# Tuning a minibinder against ribosomal protein uS8

The target is bacterial uS8, an RNA-binding protein of the small ribosomal subunit.

Target sequence: MPVTDSIADFITRIRNAGSAKNKTTDIPYTRVRENLSKLLLEKGYIKNYTVITSEQFPFIRVELKYMQDGQHAIKEISRVSKPGRRVYQGKDIKRYLGGLGLFILSTSKGILTDKEAREQNVGGEVLFRIY

The binder has 84 residues and three helices.

Starting sequence: MSSYKTVYKLFLKLARIFKKEGFYGHSEQFEDLAEYVKGGKFSAKDYEELIKQFKEAARNFLGEDRREILRLVRELERELRRLQ

The predicted pose of the binder on its target:
């Protein structure tokens, strides 16, 4: 089944639920999605997540988080299909701000932000950008 | 003082505000930007873009947090006027 992108589906479900101002959204379980949910919780983009295994097909219940003005905490979340590694050279602040957000990477040390990957001296596949 | 110092302090203050409110990913972004701008020199156009982005950031908050962010934006606007 080569046409379904599990990560793209995950971020689309979260984005749509946040736009609808839903309290929660239920997403079919995978280990990668659980690891992404854990990172989103650690970074304050979601309020909580719970893995529900009591059903025939396990799922993750993600509790969405909103800013003080009522807008979704996640301003933008987009699948990155083939980015070059972001290397900002010089002080081109306009270009850097135009790429605002964190890049989330799959690495040998787990799912990390671009800052965490640099601190741990690991590389990886960029999965998506979140703002 | 160099132009990067005001921008650097502004990013760090924004990181603290976002962290206080539990938005750790946003805070991490602003901390990374603060490190990125160290030692840099910035044009008036850079300052204009920074001011724009910080005004957008202020819209995420109400009350004292929004007021504090906008106070920092006014500092940057004063710095911009000195560059012109």
């Amino acid at each position: 089944m080569p046409v379904t992108d599990s990560i793209a589906d995950f971020i689309t479900r979260i984005r749509n639920a946040g736009s609808a101002k839903n309290k929660t959204t239920d997403i079919p379980y995978t280990r990668v999605r659980e690891n992404l949910s854990k990172l989103l919780l650690e970074k304050g983009y979601i309020k909580n997540y719970t893995v529900i295994t009591s059903e025939q097909f396990p799922f993750i219940r993600v509790e969405l988080k909103y800013m003080q003005d009522g807008q979704h905490a996640i301003k933008e979340i987009s699948r990155v299909s083939k980015p070059g590694r972001r290397v900002y050279q010089g002080k081109d602040i306009k270009r850097y701000l135009g790429g605002l957000g964190l890049f989330i990477l799959s690495t040998s040390k787990g799912i990390l932000t671009d800052k965490e990957a640099r601190e741990q001296n690991v590389g990886g596949e960029v999965l998506f950008r979140i703002y | 003082m160099s132009s990067y110092k005001t921008v650097y302090k502004l990013f760090l203050k924004l990181a603290r505000i976002f962290k206080k409110e539990g938005f750790y990913g946003h805070s991490e972004q602003f901390e990374d930007l603060a490190e990125y701008v160290k030692g840099g020199k910035f044009s008036a156009k850079d300052y204009e873009e920074l001011i724009k982005q910080f005004k957008e950031a202020a819209r995420n908050f109400l009350g004292e947090d929004r007021r504090e962010i906008l106070r920092l934006v006014r500092e940057l606007e004063r710095e911009l006027r000195r560059l012109q």

The site on uS8 combines nonpolar side chains (M67, I93, L97, L100), lysines (K43, K75, K115) and exposed backbone. All structures and binding effects here are model predictions, and experiments might show something different.

Each candidate mutates the reference, meaning the best binder so far. Its mutations carry forward only if it becomes the new reference.

## Q29→M

Q: Q29, in binder helix 2, lies against target L100 and G101 and hydrogen-bonds to the G101 backbone. What happens with methionine?

A: A predicted gain, and this candidate becomes the reference. M29 gives up the hydrogen bond but keeps both neighbours and reaches target L102 and Y131. A flexible nonpolar chain probably suits this largely hydrophobic patch, although contacts also shift elsewhere.

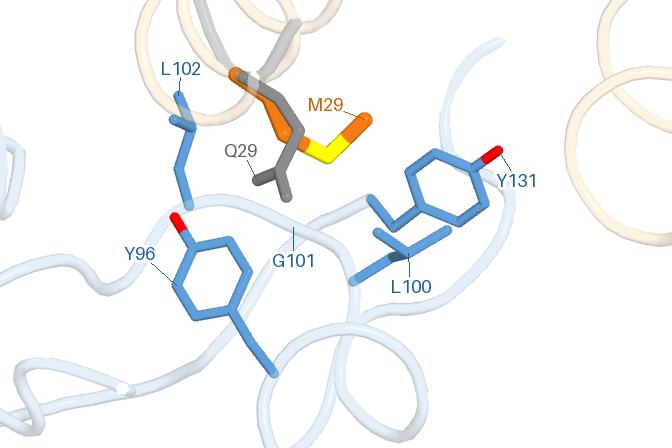
Q29→M near target L100, G101, L102 and Y131, with the old side chain gray, the new one orange and target residues blue. These views use one predicted model apiece and draw its polar contacts as dashes; the description keeps to bonds found in a majority of the models.

## F23→Y, H26→L and E28→R

Q: Loop residue F23 touches target K65, M67 and A73. In helix 2, H26 meets target Y45, M67, A73 and Y131, while E28 forms a salt bridge with target K43. What if all three change?

A: The predicted loss is large, and the binder has no reliable placement. Arginine facing target K43 and K115 could be repelled, but the mutations cannot be judged separately.

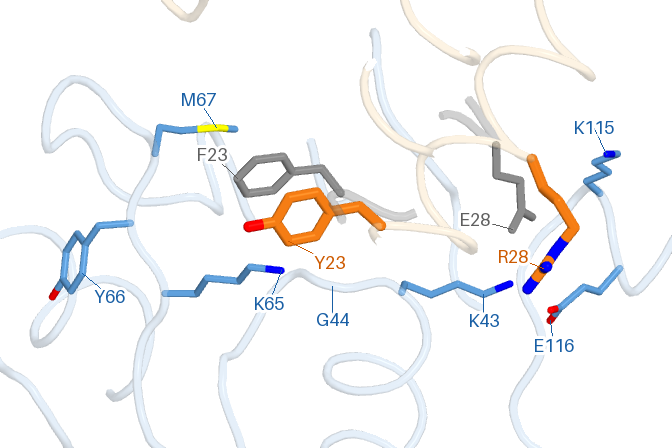
F23→Y and E28→R, overlaid on the earlier pose, near target K43, K65, M67 and K115.

## H26→R

Q: H26 rests against target Y45, M67 and Y131 and hydrogen-bonds to the target's A73 backbone. How does arginine compare?

A: It is predicted to destabilize the complex. R26 keeps M67 and the hydrogen bond but loses both tyrosines, suggesting that the compact ring supplies packing that a long chain cannot.

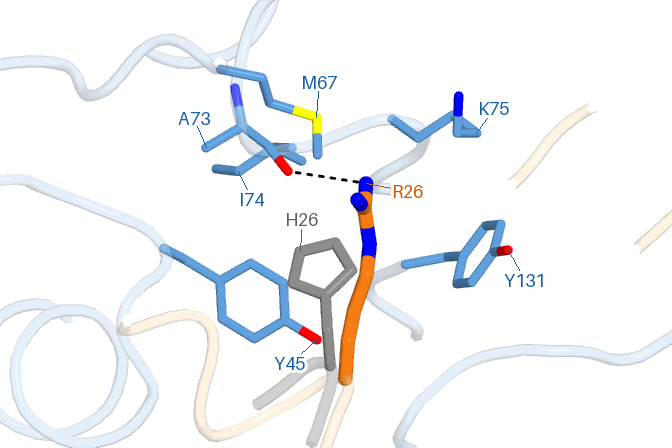
H26→R among target Y45, M67, A73 and Y131.

## F42→N

Q: Binder F42, in the loop after helix 2, leans on target I93. What does a small polar side chain do here?

A: It brings a predicted loss. N42 has no lasting target contact, and binder H26 loses target M67 and A73. The phenyl ring may both cover I93 and help seat the binder.

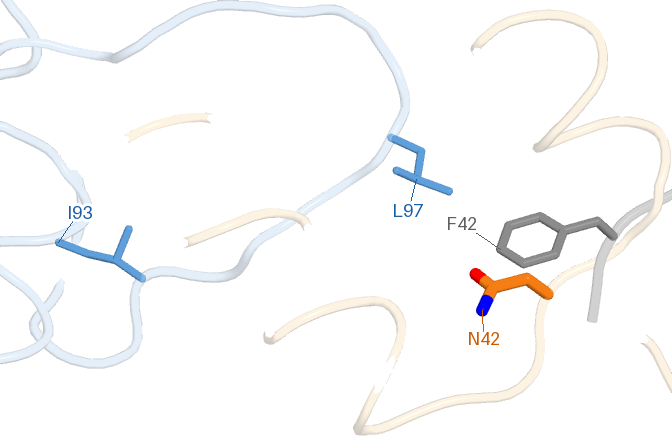
F42→N beside target I93 and L97.

## G40→N and Q53→L

Q: Loop residue G40 has no steady partner, and Q53 in helix 3 touches target L100. How do asparagine and leucine fare?

A: Together they are predicted to stabilize the complex, and both enter the reference. N40 only grazes target K91, while L53 brushes target L97, L100 and Y131. Leucine may suit these nonpolar surroundings, but such light contacts do not settle which mutation helps.

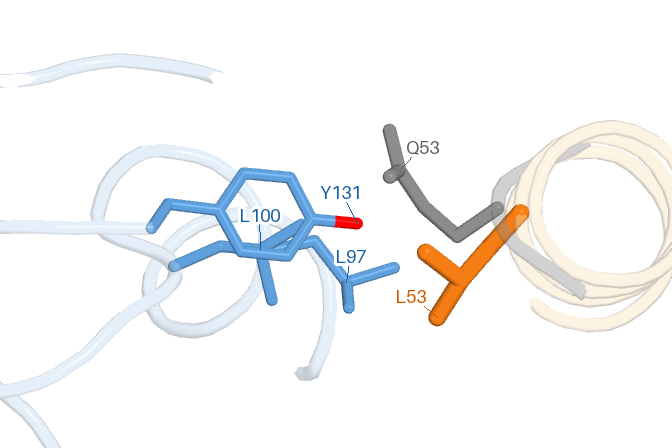
Q53→L near target L97, L100 and Y131.

## E49→W and N60→I

Q: In helix 3, E49 skims target L97, while N60 touches target M67 and hydrogen-bonds to target K75. What if both become hydrophobic?

A: A large predicted loss follows. W49 lies against target K94 and L97, and I60 keeps M67, but the K75 bond disappears and binder H26 loses target Y131. The missing polar link is a plausible cause, though tryptophan could also contribute.

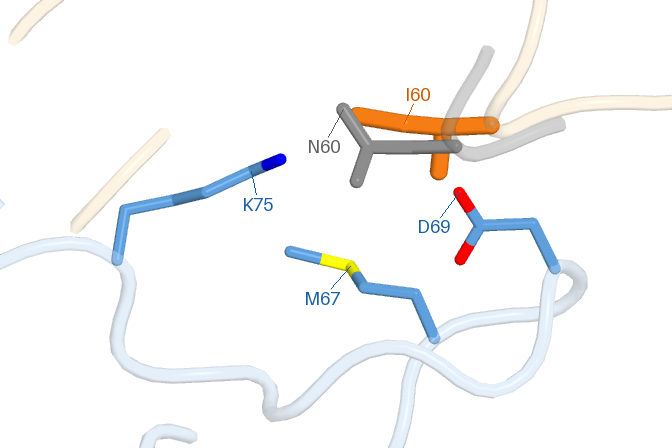
N60→I with target M67, D69 and K75.

## K45→Y

Q: Binder K45, early in helix 3, has no lasting contact with uS8. Does tyrosine make a difference?

A: Predicted binding is about the same, so the reference stays. The new ring meets target K94, a contact perhaps too peripheral to matter.

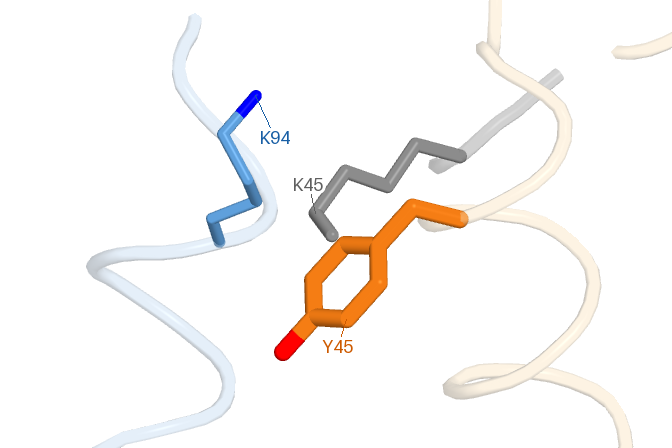
K45→Y beside target K94.

## V37→I

Q: V37, in helix 2, just reaches target I93. What does an extra methyl group do?

A: The prediction hardly moves, and valine stays. I37 also only grazes I93, so it probably buries little additional target surface.

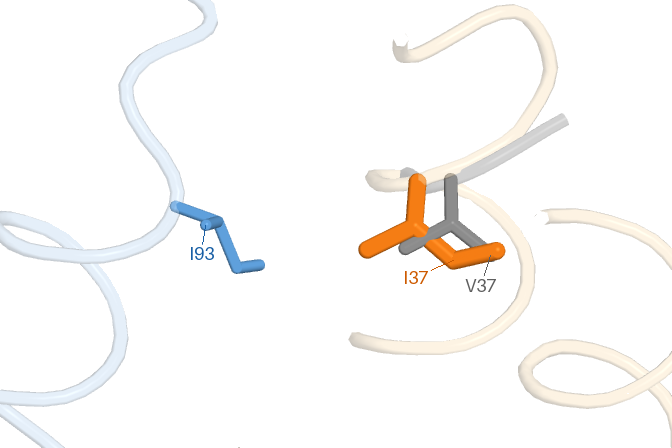
V37→I next to target I93.

## F23→W

Q: F23 sits against target K65, M67 and A73. How does a larger aromatic ring fare in this loop?

A: It is predicted to destabilize the complex severely. W23 keeps the same partners, but binder H26 loses its M67 contact and its bond to the A73 backbone. The extra bulk seems to disturb a neighbour's fit.

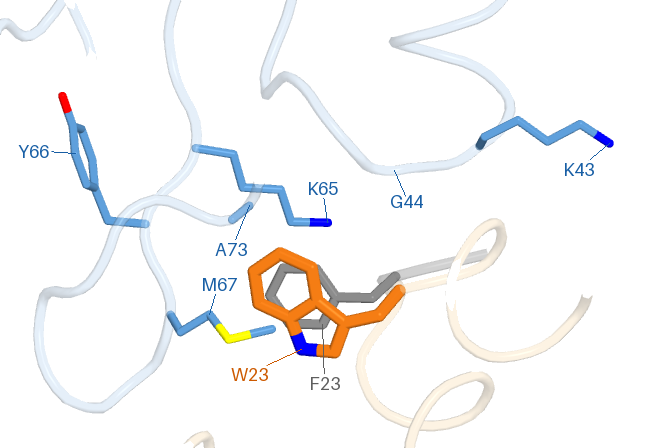
F23→W against target K65, M67 and A73.

## R59→Y

Q: R59, late in helix 3, lightly touches target D69. What follows from trading its charge for a ring?

A: There is no clear predicted change, and the reference stands. Y59 is equally marginal, suggesting that the charge contributes little. Binder L53 settles against target L100 and binder N60 gains a backbone bond to D69, without evident benefit.

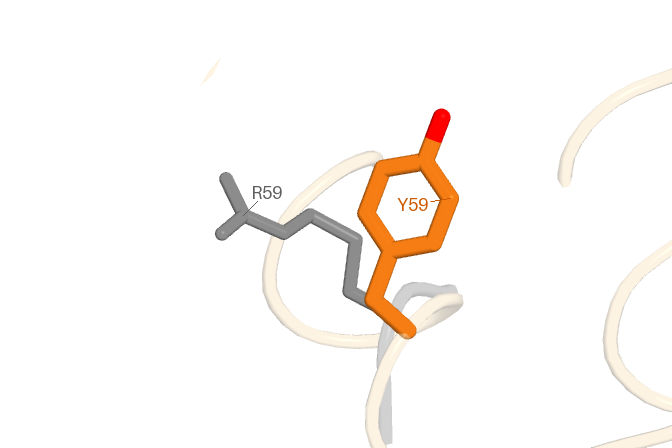
R59→Y, with no target residue near enough to draw.

## L10→A, V37→I and E56→K

Q: L10 in helix 1 and E56 in helix 3 lack steady target contacts, and V37 brushes target I93. What does changing them together do?

A: It yields a predicted gain, and all three mutations join the reference. A10 and K56 still lack target partners and I37 remains marginal, while binder N60 gains a backbone hydrogen bond with target D69. That bond also appears with the neutral R59→Y, and V37→I alone is neutral, so the contacts leave this gain unexplained.

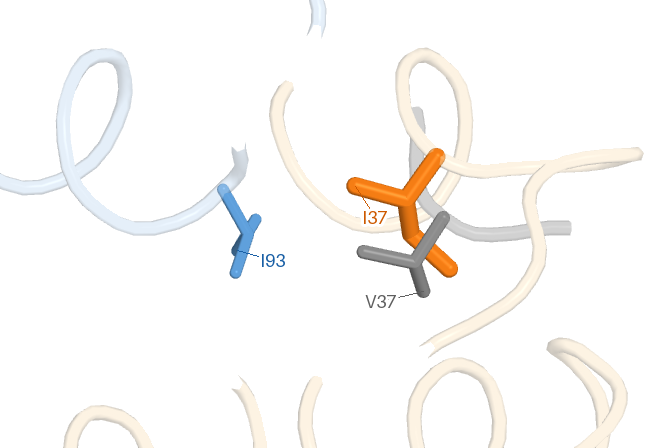
V37→I beside target I93.

## M29→Y

Q: M29 lies against target L100, G101 and Y131. How does this patch respond to tyrosine?

A: Predicted binding stays level, and methionine remains. Y29 keeps those partners, adds target L102 and hydrogen-bonds to the target's Y96 backbone. The patch apparently accepts different shapes that reach Y131.

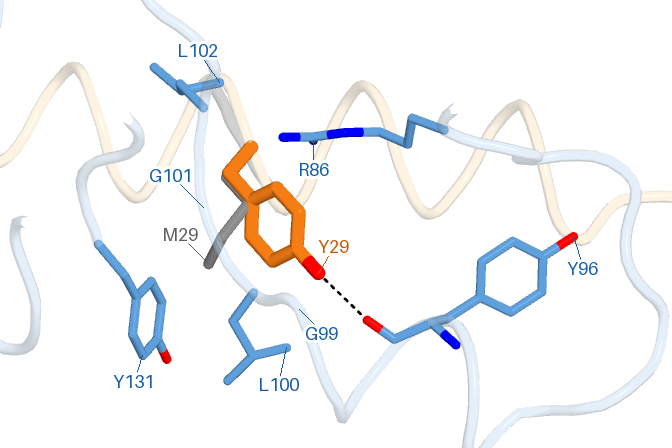
M29→Y among target Y96, L100, G101, L102 and Y131.

## G25→K and D32→Y

Q: In helix 2, G25 shares a backbone hydrogen bond with target K43, while D32 touches target K115 and forms a salt bridge with target R118. What do larger side chains do?

A: They cause a large predicted loss, leaving no trustworthy bound arrangement. Glycine may permit a close backbone approach that lysine blocks, but removing the aspartate's charge could matter too.

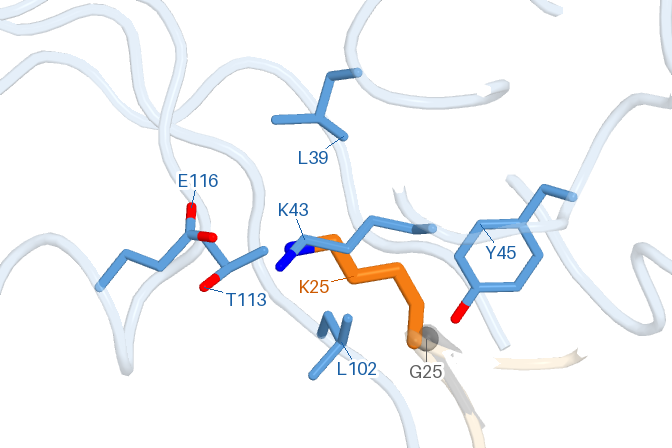
G25→K, overlaid on the earlier pose, near target K43, Y45, L102 and T113.

## M29→R and D32→N

Q: M29 covers target L100, G101 and Y131, and D32 meets target K115 and R118. What if the first gains a charge and the second loses one?

A: The prediction is essentially unchanged, and neither is kept. R29 retains G101 and Y131 and hydrogen-bonds to the target's L97 backbone, while N32 only skims target L102 and K115. The R118 salt bridge looks dispensable, unless arginine compensates for its loss.

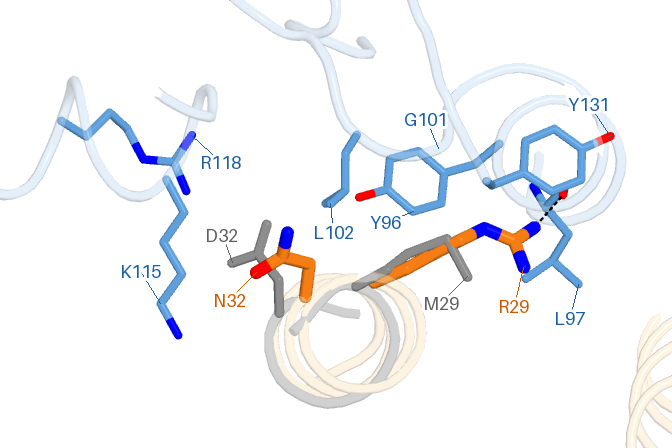
M29→R and D32→N near target L97, G101, K115, R118 and Y131.

## F23→Q, L53→F and N60→Y

Q: F23 touches target K65, M67 and A73, and L53 touches target L100. N60 meets M67 and hydrogen-bonds to target K75, Q68 and D69. What comes of removing one ring and adding two?

A: The result is a predicted loss. Q23 hydrogen-bonds to target G44 and K65, F53 adds target L97, and Y60 keeps the backbone bonds but not the bond to K75. Binder H26 again loses M67 and A73, which may outweigh the additions, though no single mutation can be blamed.

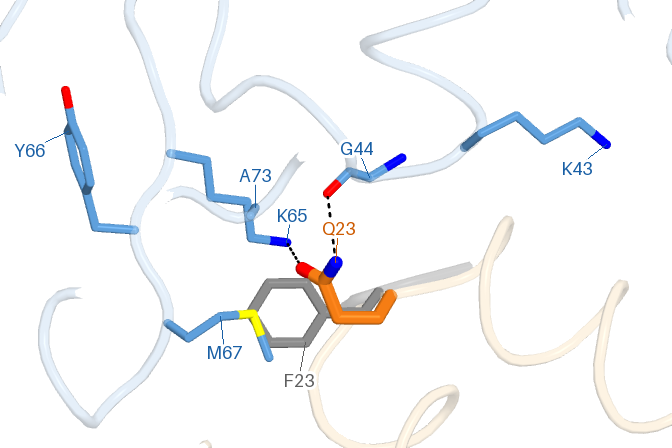
F23→Q near target G44, K65, M67 and A73.

## L53→V

Q: L53 rests on target L100. What happens with a shorter nonpolar chain?

A: Predicted binding holds steady, and leucine stays. V53 touches target L97 instead, so one hydrophobic contact probably substitutes for another.

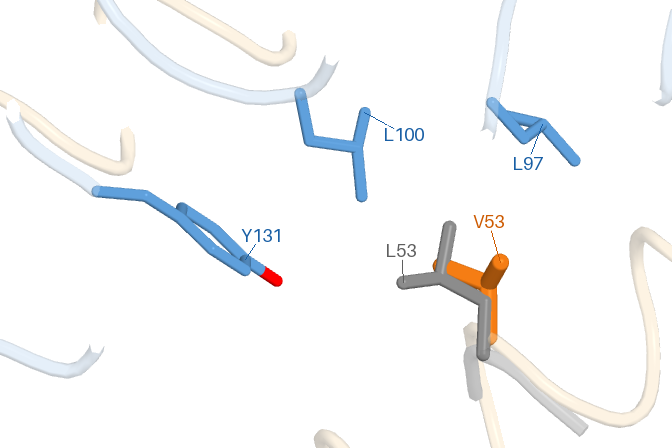
L53→V with target L97, L100 and Y131.

## D32→W, Y36→W and L53→F

Q: D32 meets target K115 and R118, Y36 farther along helix 2 touches target Y96, and L53 touches target L100. How do bulkier aromatics fare?

A: This candidate is predicted to destabilize the complex. W32 adds target R95 and D114 but forfeits the salt bridge, W36 moves to target R95 and G98, and F53 adds target Y131. Binder F42 loses target I93, so the combined bulk may displace useful packing.

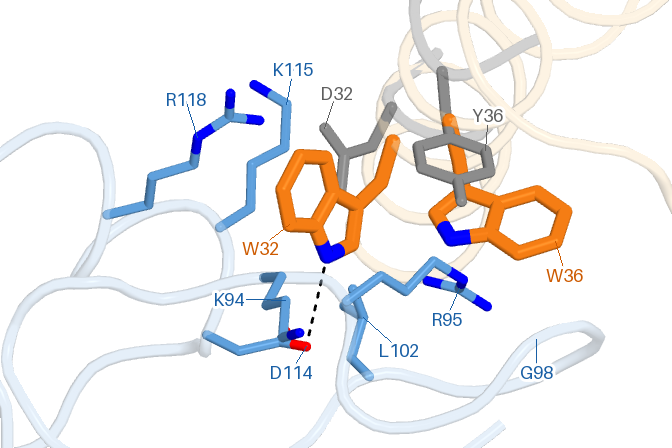
Y36→W and D32→W near target R95, G98, D114, K115 and R118.

## D46→A

Q: D46, in helix 3, lies against target I93. What does trimming it to alanine do?

A: Neither a gain nor a loss is predicted, and the reference is unchanged. A46 still touches I93, so this contact probably does not need the carboxylate.

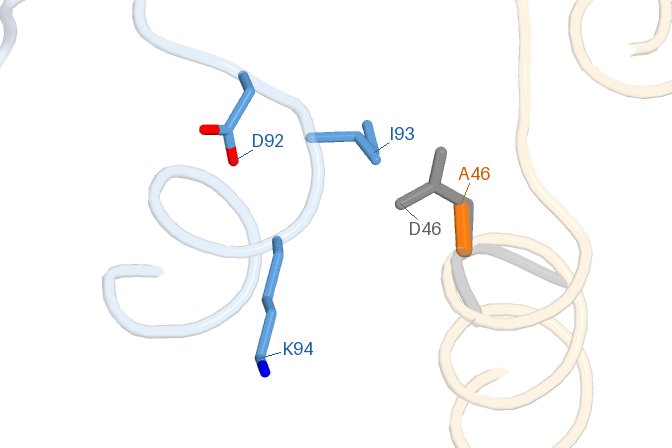
D46→A beside target D92, I93 and K94.

## F23→Q, Y24→I and I37→V

Q: F23 touches target K65, M67 and A73. Y24, at the start of helix 2, lies against target K43 and bonds to its backbone, and I37 grazes target I93. What does this combination do?

A: The predicted loss is large. Q23 hydrogen-bonds to target G44 and K65, I24 preserves the K43 contacts, and V37 has no steady partner. Binder H26 loses M67 and A73, and binder E28 loses target L102. The pattern resembles other mutations of F23, although the Y24 mutation may share responsibility.

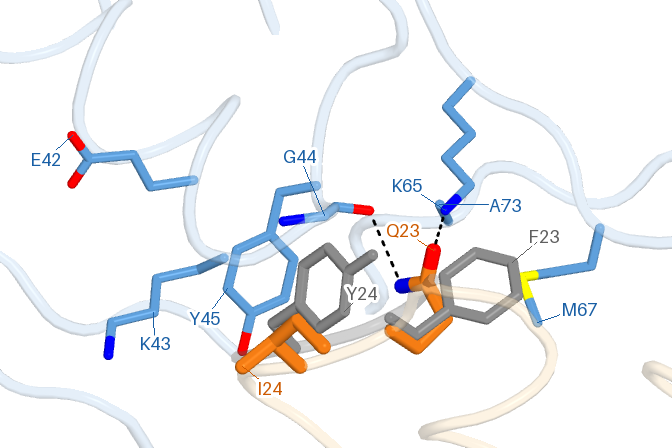
F23→Q and Y24→I near target K43, G44, K65 and M67.

## The resulting design

The best design carries L10→A, Q29→M, V37→I, G40→N, Q53→L and E56→K, which together give a large predicted gain over the start. Its interface is modelled with confidence.

Final sequence: MSSYKTVYKAFLKLARIFKKEGFYGHSEMFEDLAEYIKGNKFSAKDYEELIKLFKKAARNFLGEDRREILRLVRELERELRRLQ

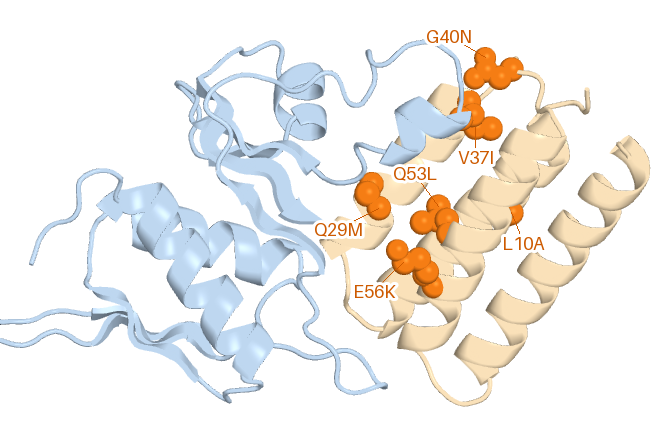
The final complex, with the target pale blue, the binder pale orange and side chains that differ from the start as orange spheres.

## What uS8 wants from a binder

The predictions favor a closely fitted stretch from binder positions 23 to 28. Phenylalanine at 23 and histidine at 26 share target M67, and candidates that detach H26 from target M67 and A73 consistently show predicted losses. Binder Y24 and G25 bond to the backbone of target K43, while binder E28 pairs with its charge. Keeping G25, E28 and the polar N60 looks prudent, although that evidence comes from combined mutations.

Nearby, the predictions favor a side chain at binder position 29 that reaches target Y131, such as methionine or tyrosine, and phenylalanine at 42 against target I93. Leucine and valine serve about equally at 53, and binder positions 45, 46 and 59 tolerate the mutations tried.

They disfavor tryptophan at 23, arginine at 26, asparagine at 42 and several bulky additions at once. Extra contacts often bring no predicted gain, so each mutation should also be judged by what its neighbours lose.